The target is an archaeal peptidyl-prolyl cis-trans isomerase.

Target sequence: MSIVERGDTVKIHYVGKLVDESVFDTSMRDVAKEARIYDDSKDYSPFEFIVGSGKAIKGIDEAVIGMKKNEVKEITVPPDKAYGITGEHPMAGKTLVFKIKIIEIYKRYDDVRVPM

Starting nanobody, numbered sequentially along the chain: QVQLQESGGGTVQPGGSLKLSCSAAPEDFHPSQLNGWFRQAPGQEREFVAGISSDGGRIYYADSVKGRFTISRDNAMNAVYLQMNSVKAEDTAVYYCAAFEIIYMVDPGPIEIYWGQGTQVTVSS

Backbone model:
Amino acid sequence: MSIVERGDTVKIHYVGKLVDESVFDTSMRDVAKEARIYDDSKDYSPFEFIVGSGKAIKGIDEAVIGMKKNEVKEITVPPDKAYGITGEHPMAGKTLVFKIKIIEIYKRYDDVRVPM
Amino acid sequence: QVQLQESGGGTVQPGGSLKLSCSAAPEDFHPSQLNGWFRQAPGQEREFVAGISSDGGRIYYADSVKGRFTISRDNAMNAVYLQMNSVKAEDTAVYYCAAFEIIYMVDPGPIEIYWGQGTQVTVSS
């Protein structure tokens, strides 16, 4: 049973909510339609990223470490691990709630992990 | 291309109200396409104030204005409005109408934002 580690590639499904429970983003088409945020220009499939690469916001990048395939986790992400305390992003200054499911883990058996 | 014209700026007393308008030519009507308001005070970074999706279904506010400001749109008039109530001295800034798109919010990459000319709001007793 593999767990997510830094340097692995993962695919996740997610639902992102504001603290008032309104959905602001999701990888799932049916959730987007139900929340009335569906956009036909968006590819609704698992979000793929290398853990630790900065492709996902810091709170998600950290939270997936130690998760197993098909595991679901709900996290509360403070602004400094999301879009910053201030700035031009519409979500700047906001605490966010994400529900994350690990869809796939691609291990890097031989890769050299970047020292931190 | 995006054409944005702001109006409604001016001087207002603390606790007062002001309504800003933006004439925005519509391109698309779906949730990833947004119009909004940003502001910049002298010596400060430009900050997000409020945003509304082109279909009107998604509305966002900066915490500093939530409960005091209301964003709305009138698609028949091609207009986006910012109703500013209970204004404070810290609301003094140049207010910019903007157009932008956010497809994947979990990706922290930069957002391309198209700006209007700006309109000054001054809160002065």
């Amino acid at each position: 049973m593999s767990i997510v580690e830094r340097g692995d590639t993962v695919k996740i499904h997610y639902v992102g909510k504001l603290v008032d429970e309104s959905v602001f983003d999701t990888s799932m088409r049916d959730v987007a339609k139900e929340a009335r945020i569906y956009d036909d220009s968006k590819d609704y499939s698992p979000f793929e990223f290398i853990v630790g690469s900065g492709k996902a916001i810091k709170g998600i990048d950290e939270a997936v470490i130690g998760m197993k395939k098909n595991e679901v986790k709900e996290i509360t992400v403070p602004p400094d691990k999301a879009y910053g305390i201030t700035g031009e992003h519409p979500m700047a200054g906001k605490t966010l709630v994400f529900k994350i499911k690990i869809i796939e883990i691609y291990k890097r058996y031989d890769d050299v992990r970047v020292p931190m | 291309q995006v054409q944005l014209q702001e109006s409604g700026g001016g001087t207002v007393q603390p606790g007062g109200s002001l309504k800003l308008s933006c004439s925005a030519a519509p391109e698309d009507f779906h949730p990833s396409q947004l119009n909004g308001w940003f502001r910049q005070a002298p010596g400060q970074e430009r900050e997000f104030v409020a945003g509304i999706s082109s279909d009107g279904g998604r509305i966002y506010y900066a915490d500093s204005v939530k409960g005091r400001f209301t964003i709305s749109r009138d698609n028949a008039m091609n207009a986006v409005y910012l109703q500013m109530n209970s204004v404070k001295a810290e609301d003094t800034a140049v207010y910019y109408c903007a157009a932008f798109e956010i497809i994947y919010m979990v990706d922290p990459g930069p957002i391309e934002i198209y700006w209007g000319q700006g309109t000054q709001v001054t809160v002065s007793s």

All structures and outcomes described here are computed predictions, not experimental measurements.

## Design 1: Arg58→Lys and Tyr104→Asp

In the starting binder, Arg58 in CDR2 rests against target Ile37, and Tyr104 in CDR3 against target Lys42. With both mutations made, predicted binding is severely compromised. The variant has no reliable placement on the target, so contacts cannot show which mutation is responsible.

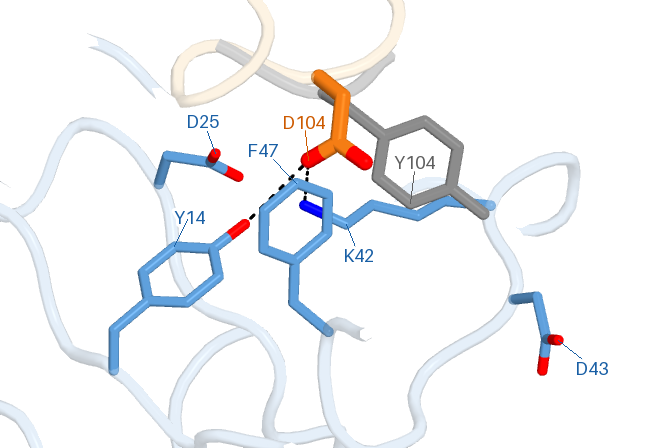
Tyr104→Asp near target Lys42, Asp43 and Phe47, with the old side chain gray, the new one orange and target residues blue. Throughout, dashed lines are the polar contacts of just the one model drawn; the description keeps to bonds found in a majority of the models.

## Design 2: Pro31→Val and Arg58→Lys

Binder Pro31 in CDR1 grazes target Asp39, while binder Arg58 contacts target Ile37. The binder bearing both mutations is predicted to stick far less well than the running best, still the starting design. Its binding mode is unresolved, but keeping a positive charge at position 58 does not protect this pair.

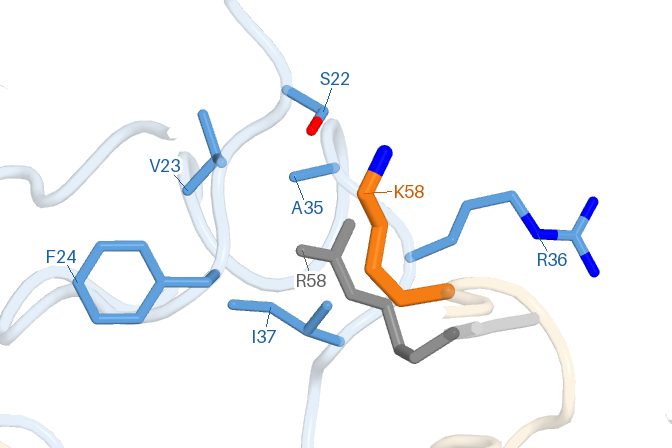
Arg58→Lys near target Phe24, Arg36 and Ile37.

## Design 3: Arg58→Thr and Phe100→Ile

These mutations shorten binder Arg58, beside target Ile37, and CDR3 residue Phe100, which lies against target Pro90. With both in place, the binder is expected to bind far worse. No dependable complex emerges; the smaller, branched side chains may fill these sites poorly.

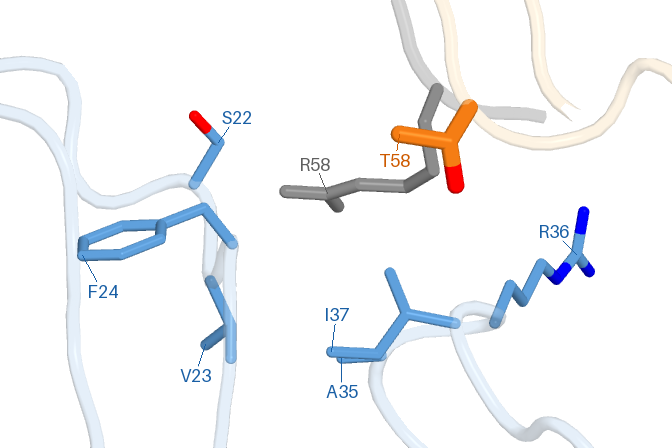
Arg58→Thr near target Phe24, Arg36 and Ile37.

## Design 4: Arg58→Tyr and Tyr104→Leu

Here the binder gains an aromatic ring at its contact with target Ile37 and loses one at target Lys42. The modelled association deteriorates sharply. The binder's position is too uncertain to explain the drop.

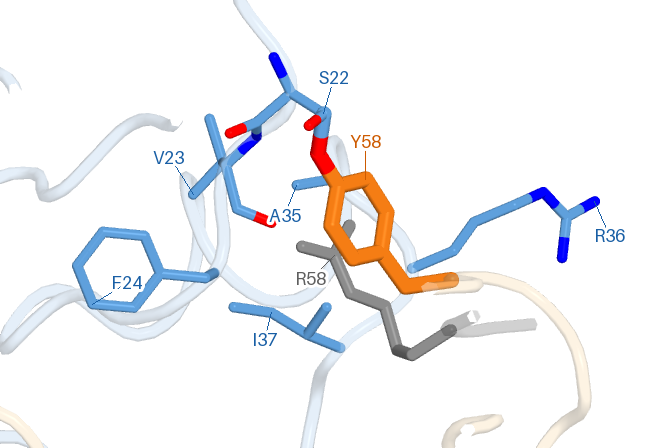
Arg58→Tyr near target Phe24, Arg36 and Ile37.

## Design 5: Gln33→Lys

Binder Gln33 in CDR1 makes no persistent contact with the target. With lysine in its place, the binder appears to roughly match the running best in predicted binding. Lysine also finds no lasting partner, which probably explains why its charge matters little. The mutation is not kept.

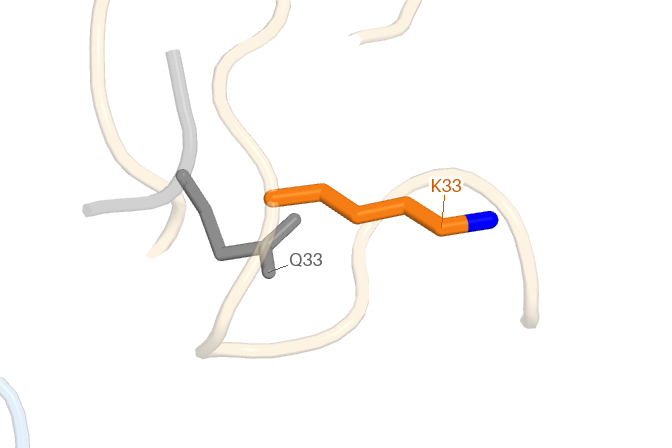
Gln33→Lys, with no target residue close enough to be drawn.

## Design 6: Phe100→Thr and Tyr104→Phe

In CDR3, Phe100 meets target Pro90 and Tyr104 meets target Lys42. If both were mutated, binding would be expected to weaken. The complex is poorly defined, and the cost could come from the lost ring at position 100, the lost hydroxyl at 104, or both.

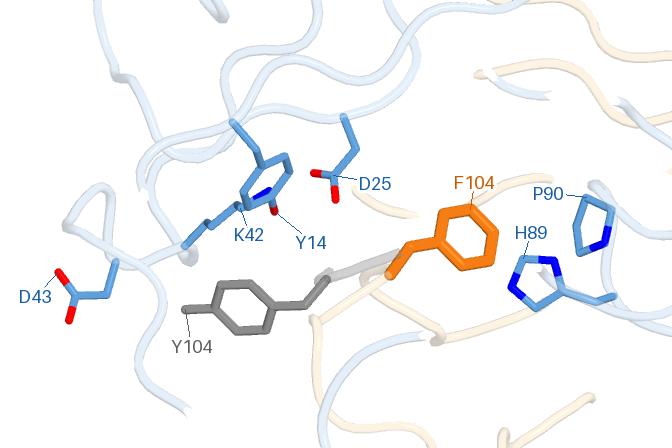
Tyr104→Phe laid onto the earlier design's pose, near target Asp25, Lys42 and Asp43.

## Design 7: Ser32→Ala and Met105→Trp

Binder Ser32 in CDR1 brushes target Asp39 and Ser41. Met105 in CDR3 contacts target Phe24, Asp25 and Met91, with backbone hydrogen bonds to target Asp25 and Tyr83. The double mutant is predicted to stick about as well as the running best.

Binder Ala32 has no stable contact, while Trp105 keeps methionine's interactions and adds target His89 and Pro90. The site seems to have room for a large ring, but neither mutation is carried forward.

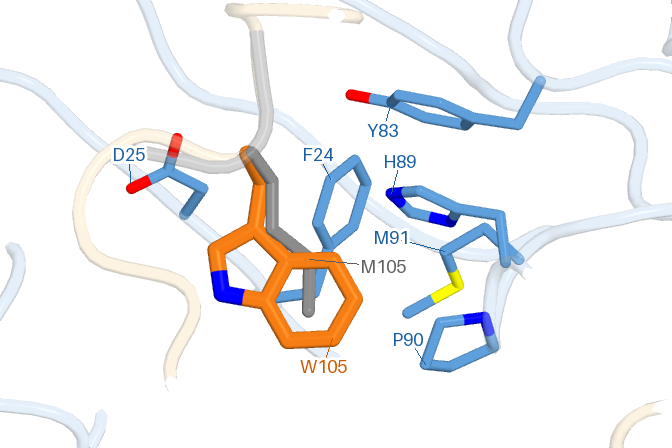
Met105→Trp among target Phe24, Asp25, Tyr83, His89, Pro90 and Met91.

## Design 8: Ser32→Asn and Arg58→Lys

Binder Ser32 lightly touches target Asp39 and Ser41, and binder Arg58 leans on target Ile37. With these mutations, the binder is computed to bind far worse, and it settles into no clear pose. Arg58→Lys now recurs in three large losses, making it a suspect, although none isolates it.

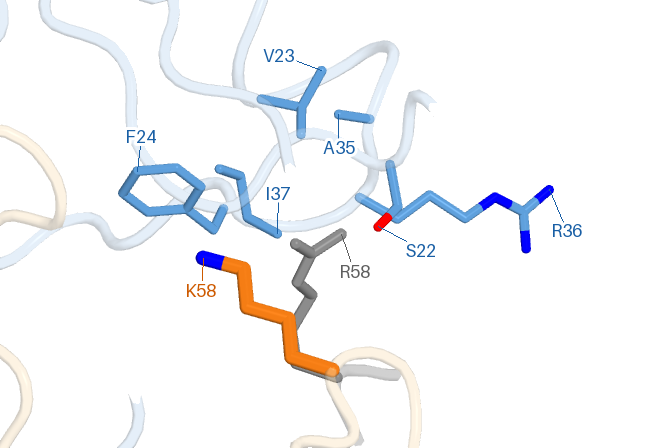
Arg58→Lys laid onto the earlier design's pose, near target Phe24 and Ile37.

## Design 9: Tyr104→His

This mutation alone replaces the CDR3 tyrosine that lies against target Lys42. The predicted association deteriorates, leaving no trustworthy contacts to inspect. Tyrosine therefore seems to matter in itself, perhaps through its combination of ring size and hydroxyl, which aspartate, leucine and phenylalanine also lack.

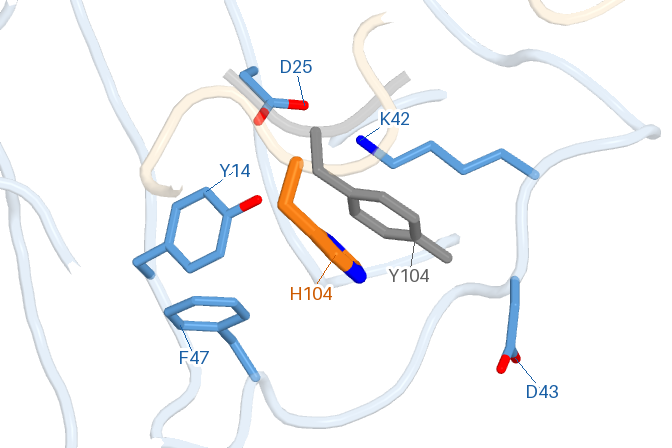
Tyr104→His near target Tyr14, Lys42 and Phe47.

## Design 10: Val106→Leu and Ile113→Tyr

Val106 in CDR3 occupies a hydrophobic pocket of target Tyr14, Phe47, Ile60 and Phe98, and its backbone hydrogen-bonds to target Ile57 and Tyr83. Ile113, also in CDR3, touches target Glu88. With both mutations, the binder is predicted to outbind the running best, and it takes that place.

Binder Leu106 keeps the pocket contacts and the bond to target Ile57, though not that to Tyr83. Binder Tyr113 lies against target Glu88 and hydrogen-bonds to its backbone. Elsewhere, binder Arg58 gains a bond to the backbone of target Ile37. Fuller packing of the pocket, the new hydrogen bonds, or both may explain the gain.

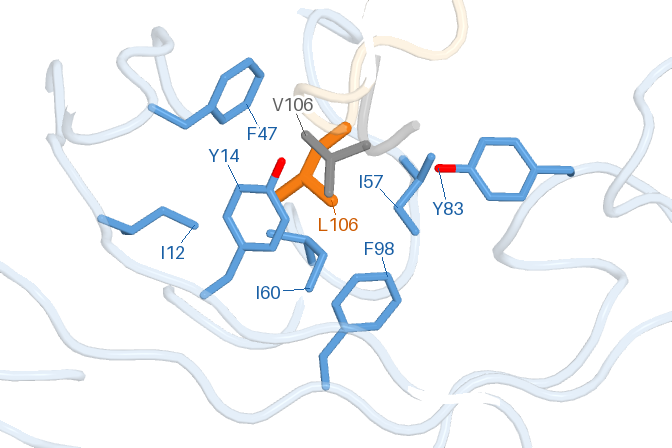
Val106→Leu among target Tyr14, Phe47, Ile57, Ile60 and Phe98.

## Design 11: Arg58→Trp

Binder Arg58 now both touches target Ile37 and hydrogen-bonds to its backbone. If tryptophan replaced it, binding would be expected to suffer. Trp58 contacts target Pro90 instead, and binder Ser32 and Phe48 lose hydrogen bonds to target Asp39 and Gly87, respectively. Binder Lys66 gains a salt bridge with target Asp20, suggesting that the bulky ring shifts the whole binder.

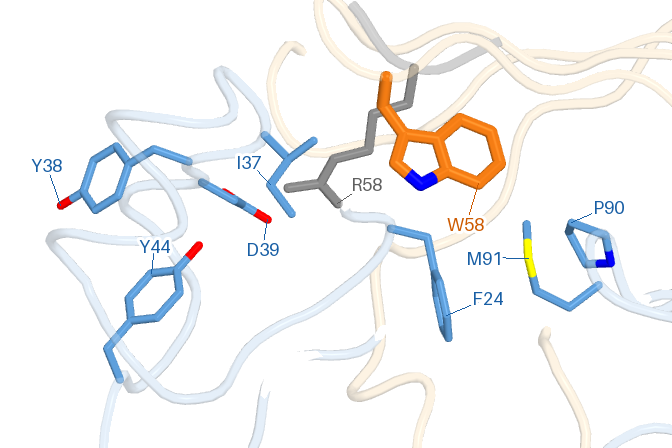
Arg58→Trp with target Phe24, Ile37, Asp39 and Pro90.

## Design 12: Pro31→Gln and Tyr113→Val

In the running best, Pro31 sits against target Asp39, and Tyr113 touches and hydrogen-bonds to target Glu88. With both mutated, the modelled association weakens. Neither new residue holds a contact, and binder Ser32 and Arg58 lose their hydrogen bonds to the target. Either vacated site could account for the decline.

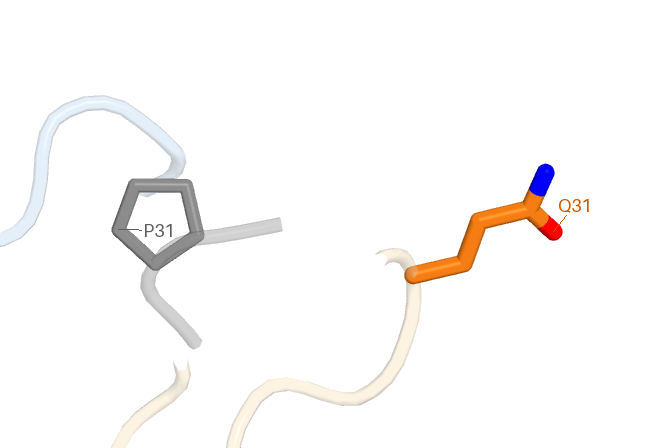
Pro31→Gln, with the old binder laid onto the new pose and no target residue close enough to be drawn.

## Design 13: Asp55→Ser

Binder Asp55 in CDR2 has no consistent partner on the target. With serine in place, the binder is expected to bind better, and it becomes the running best.

Ser55 only skims target Tyr38 and Asp39, so the benefit may come from removing a negative charge near that aspartate. Hydrogen bonds also rearrange: binder Pro31 and Tyr60 gain bonds to target Ser41 and Phe24, respectively, while binder Ser32 and Arg58 lose theirs.

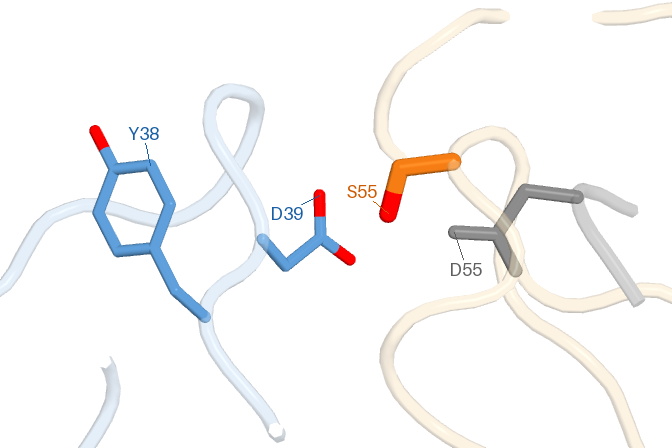
Asp55→Ser beside target Tyr38 and Asp39.

## Design 14: Ile103→Arg and Ile111→Trp

In CDR3, the backbone of Ile103 hydrogen-bonds to target Lys42, and Ile111 just reaches target His89. With both mutations, the binder is predicted to fall far short of the running best.

Arg103 forms a salt bridge with target Asp43, and Trp111 presses against target His89. However, binder Ile102 loses target His89, and binder Asp107 loses target Phe47. The added bulk may disturb how CDR3 sits.

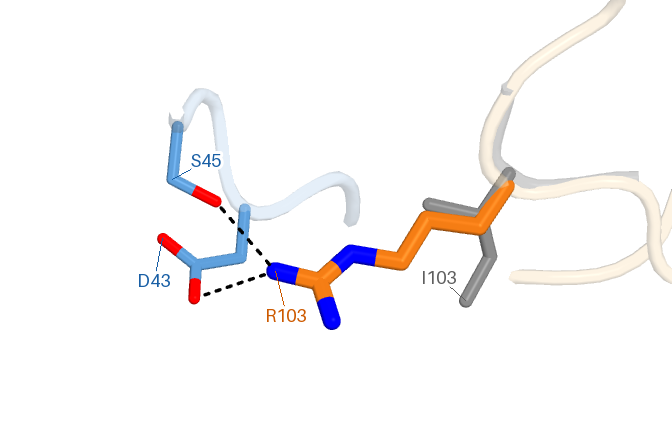
Ile103→Arg near target Asp43 and Ser45.

## Design 15: Gly57→Tyr and Met105→Trp

Binder Gly57 in CDR2 grazes target Arg36 and Ile37. Binder Met105 contacts target Phe24, Asp25 and Pro90, with backbone bonds to target Asp25 and Tyr83. With both mutations, the binder is predicted to outbind the running best, and both are carried forward.

Tyr57 makes only glancing contacts. Trp105 adds target His89 and Met91 but loses the bond to Asp25, and binder Pro108 gains target Gly54. Broader aromatic packing is a plausible cause, yet Met105→Trp brings no gain in design 7, so Tyr57 or the intervening mutations may matter too.

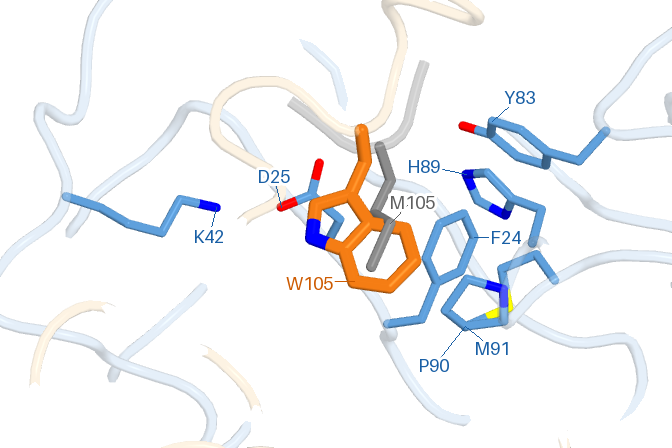
Met105→Trp among target Phe24, Asp25, His89, Pro90 and Met91.

## Design 16: Arg58→Ser

Binder Arg58 now forms a salt bridge with target Asp39 but also lies near the positive target Lys42. If serine replaced it, predicted binding would be largely untouched. Ser58 only brushes target Ile37, so lost attraction and relieved repulsion may cancel. Arginine seems dispensable in this setting, though the running best retains it.

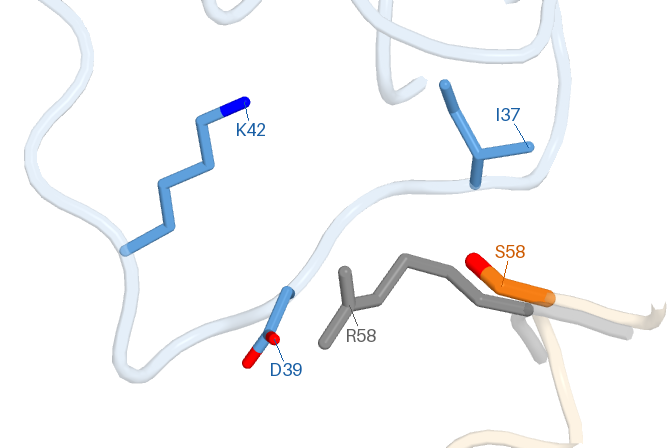
Arg58→Ser near target Ile37, Asp39 and Lys42.

## Design 17: Ile111→Trp

Binder Ile111 in CDR3 rests on target His89. The binder bearing tryptophan here is predicted to stick far less well than the running best.

Trp111 reaches target His89 and Pro90, and binder Leu106 gains target Ile60, but binder Pro108 loses target Gly54 and Ile57. The large ring probably displaces part of CDR3, and it may also underlie the loss in design 14.

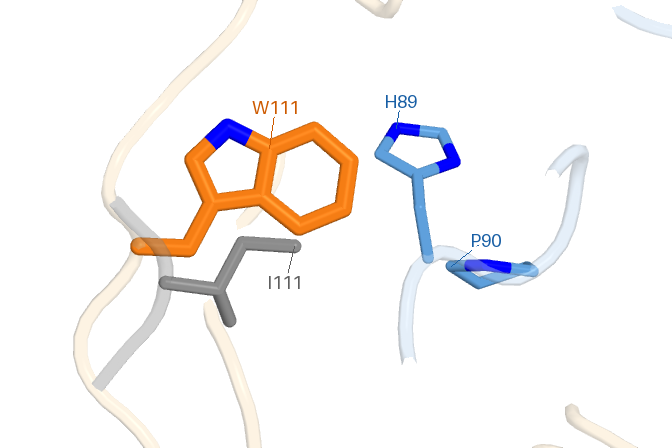
Ile111→Trp beside target His89 and Pro90.

## The overall best design

Design 15 is the best overall, carrying Asp55→Ser, Gly57→Tyr, Met105→Trp, Val106→Leu and Ile113→Tyr. It is predicted to bind far better than the starting nanobody, with moderate confidence in the modelled interface.

Final sequence: QVQLQESGGGTVQPGGSLKLSCSAAPEDFHPSQLNGWFRQAPGQEREFVAGISSSGYRIYYADSVKGRFTISRDNAMNAVYLQMNSVKAEDTAVYYCAAFEIIYWLDPGPIEYYWGQGTQVTVSS

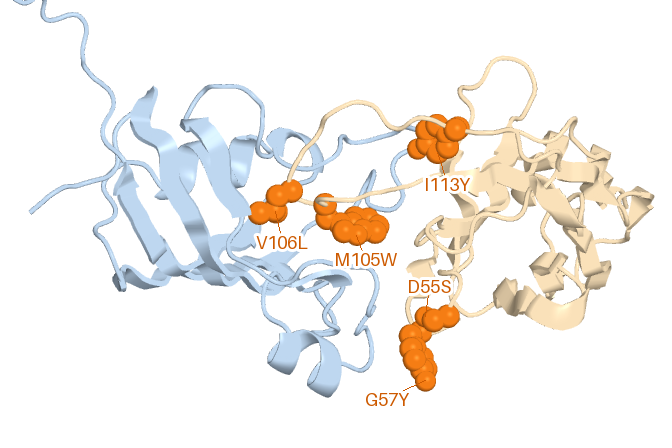
The final complex, with the target pale blue, the binder pale orange and side chains that differ from the start as orange spheres.

## What the target wants from a binder

The predictions favor a hydrophobic CDR3. Binder Leu106 fills the pocket of target Tyr14, Phe47 and Phe98, while binder Trp105 spans target Phe24, Asp25 and His89 to Met91. Their backbones hydrogen-bond to target Ile57 and Tyr83, respectively, and binder Pro108 covers target Gly54 to Ile57. Tyrosine is favored at binder positions 104 and 113, against target Phe47 and Glu88. The gains at positions 57, 105, 106 and 113 all come from paired mutations, so individual credit remains uncertain.

The unmutated framework also carries the interface. Binder Phe38, Arg46 and Trp115 surround target Glu88, and binder Asp63 and Lys66 pair with target Lys94 and Asp20. Near target Asp39, a small neutral residue is favored over an acid at binder position 55.

The predictions argue against tryptophan at binder positions 58 and 111 and against replacing Tyr104. Less firmly, they disfavor lysine at 58 and removing the Phe100 ring from target Pro90. Larger side chains are best avoided where their new contacts appear to unseat the rest of CDR3.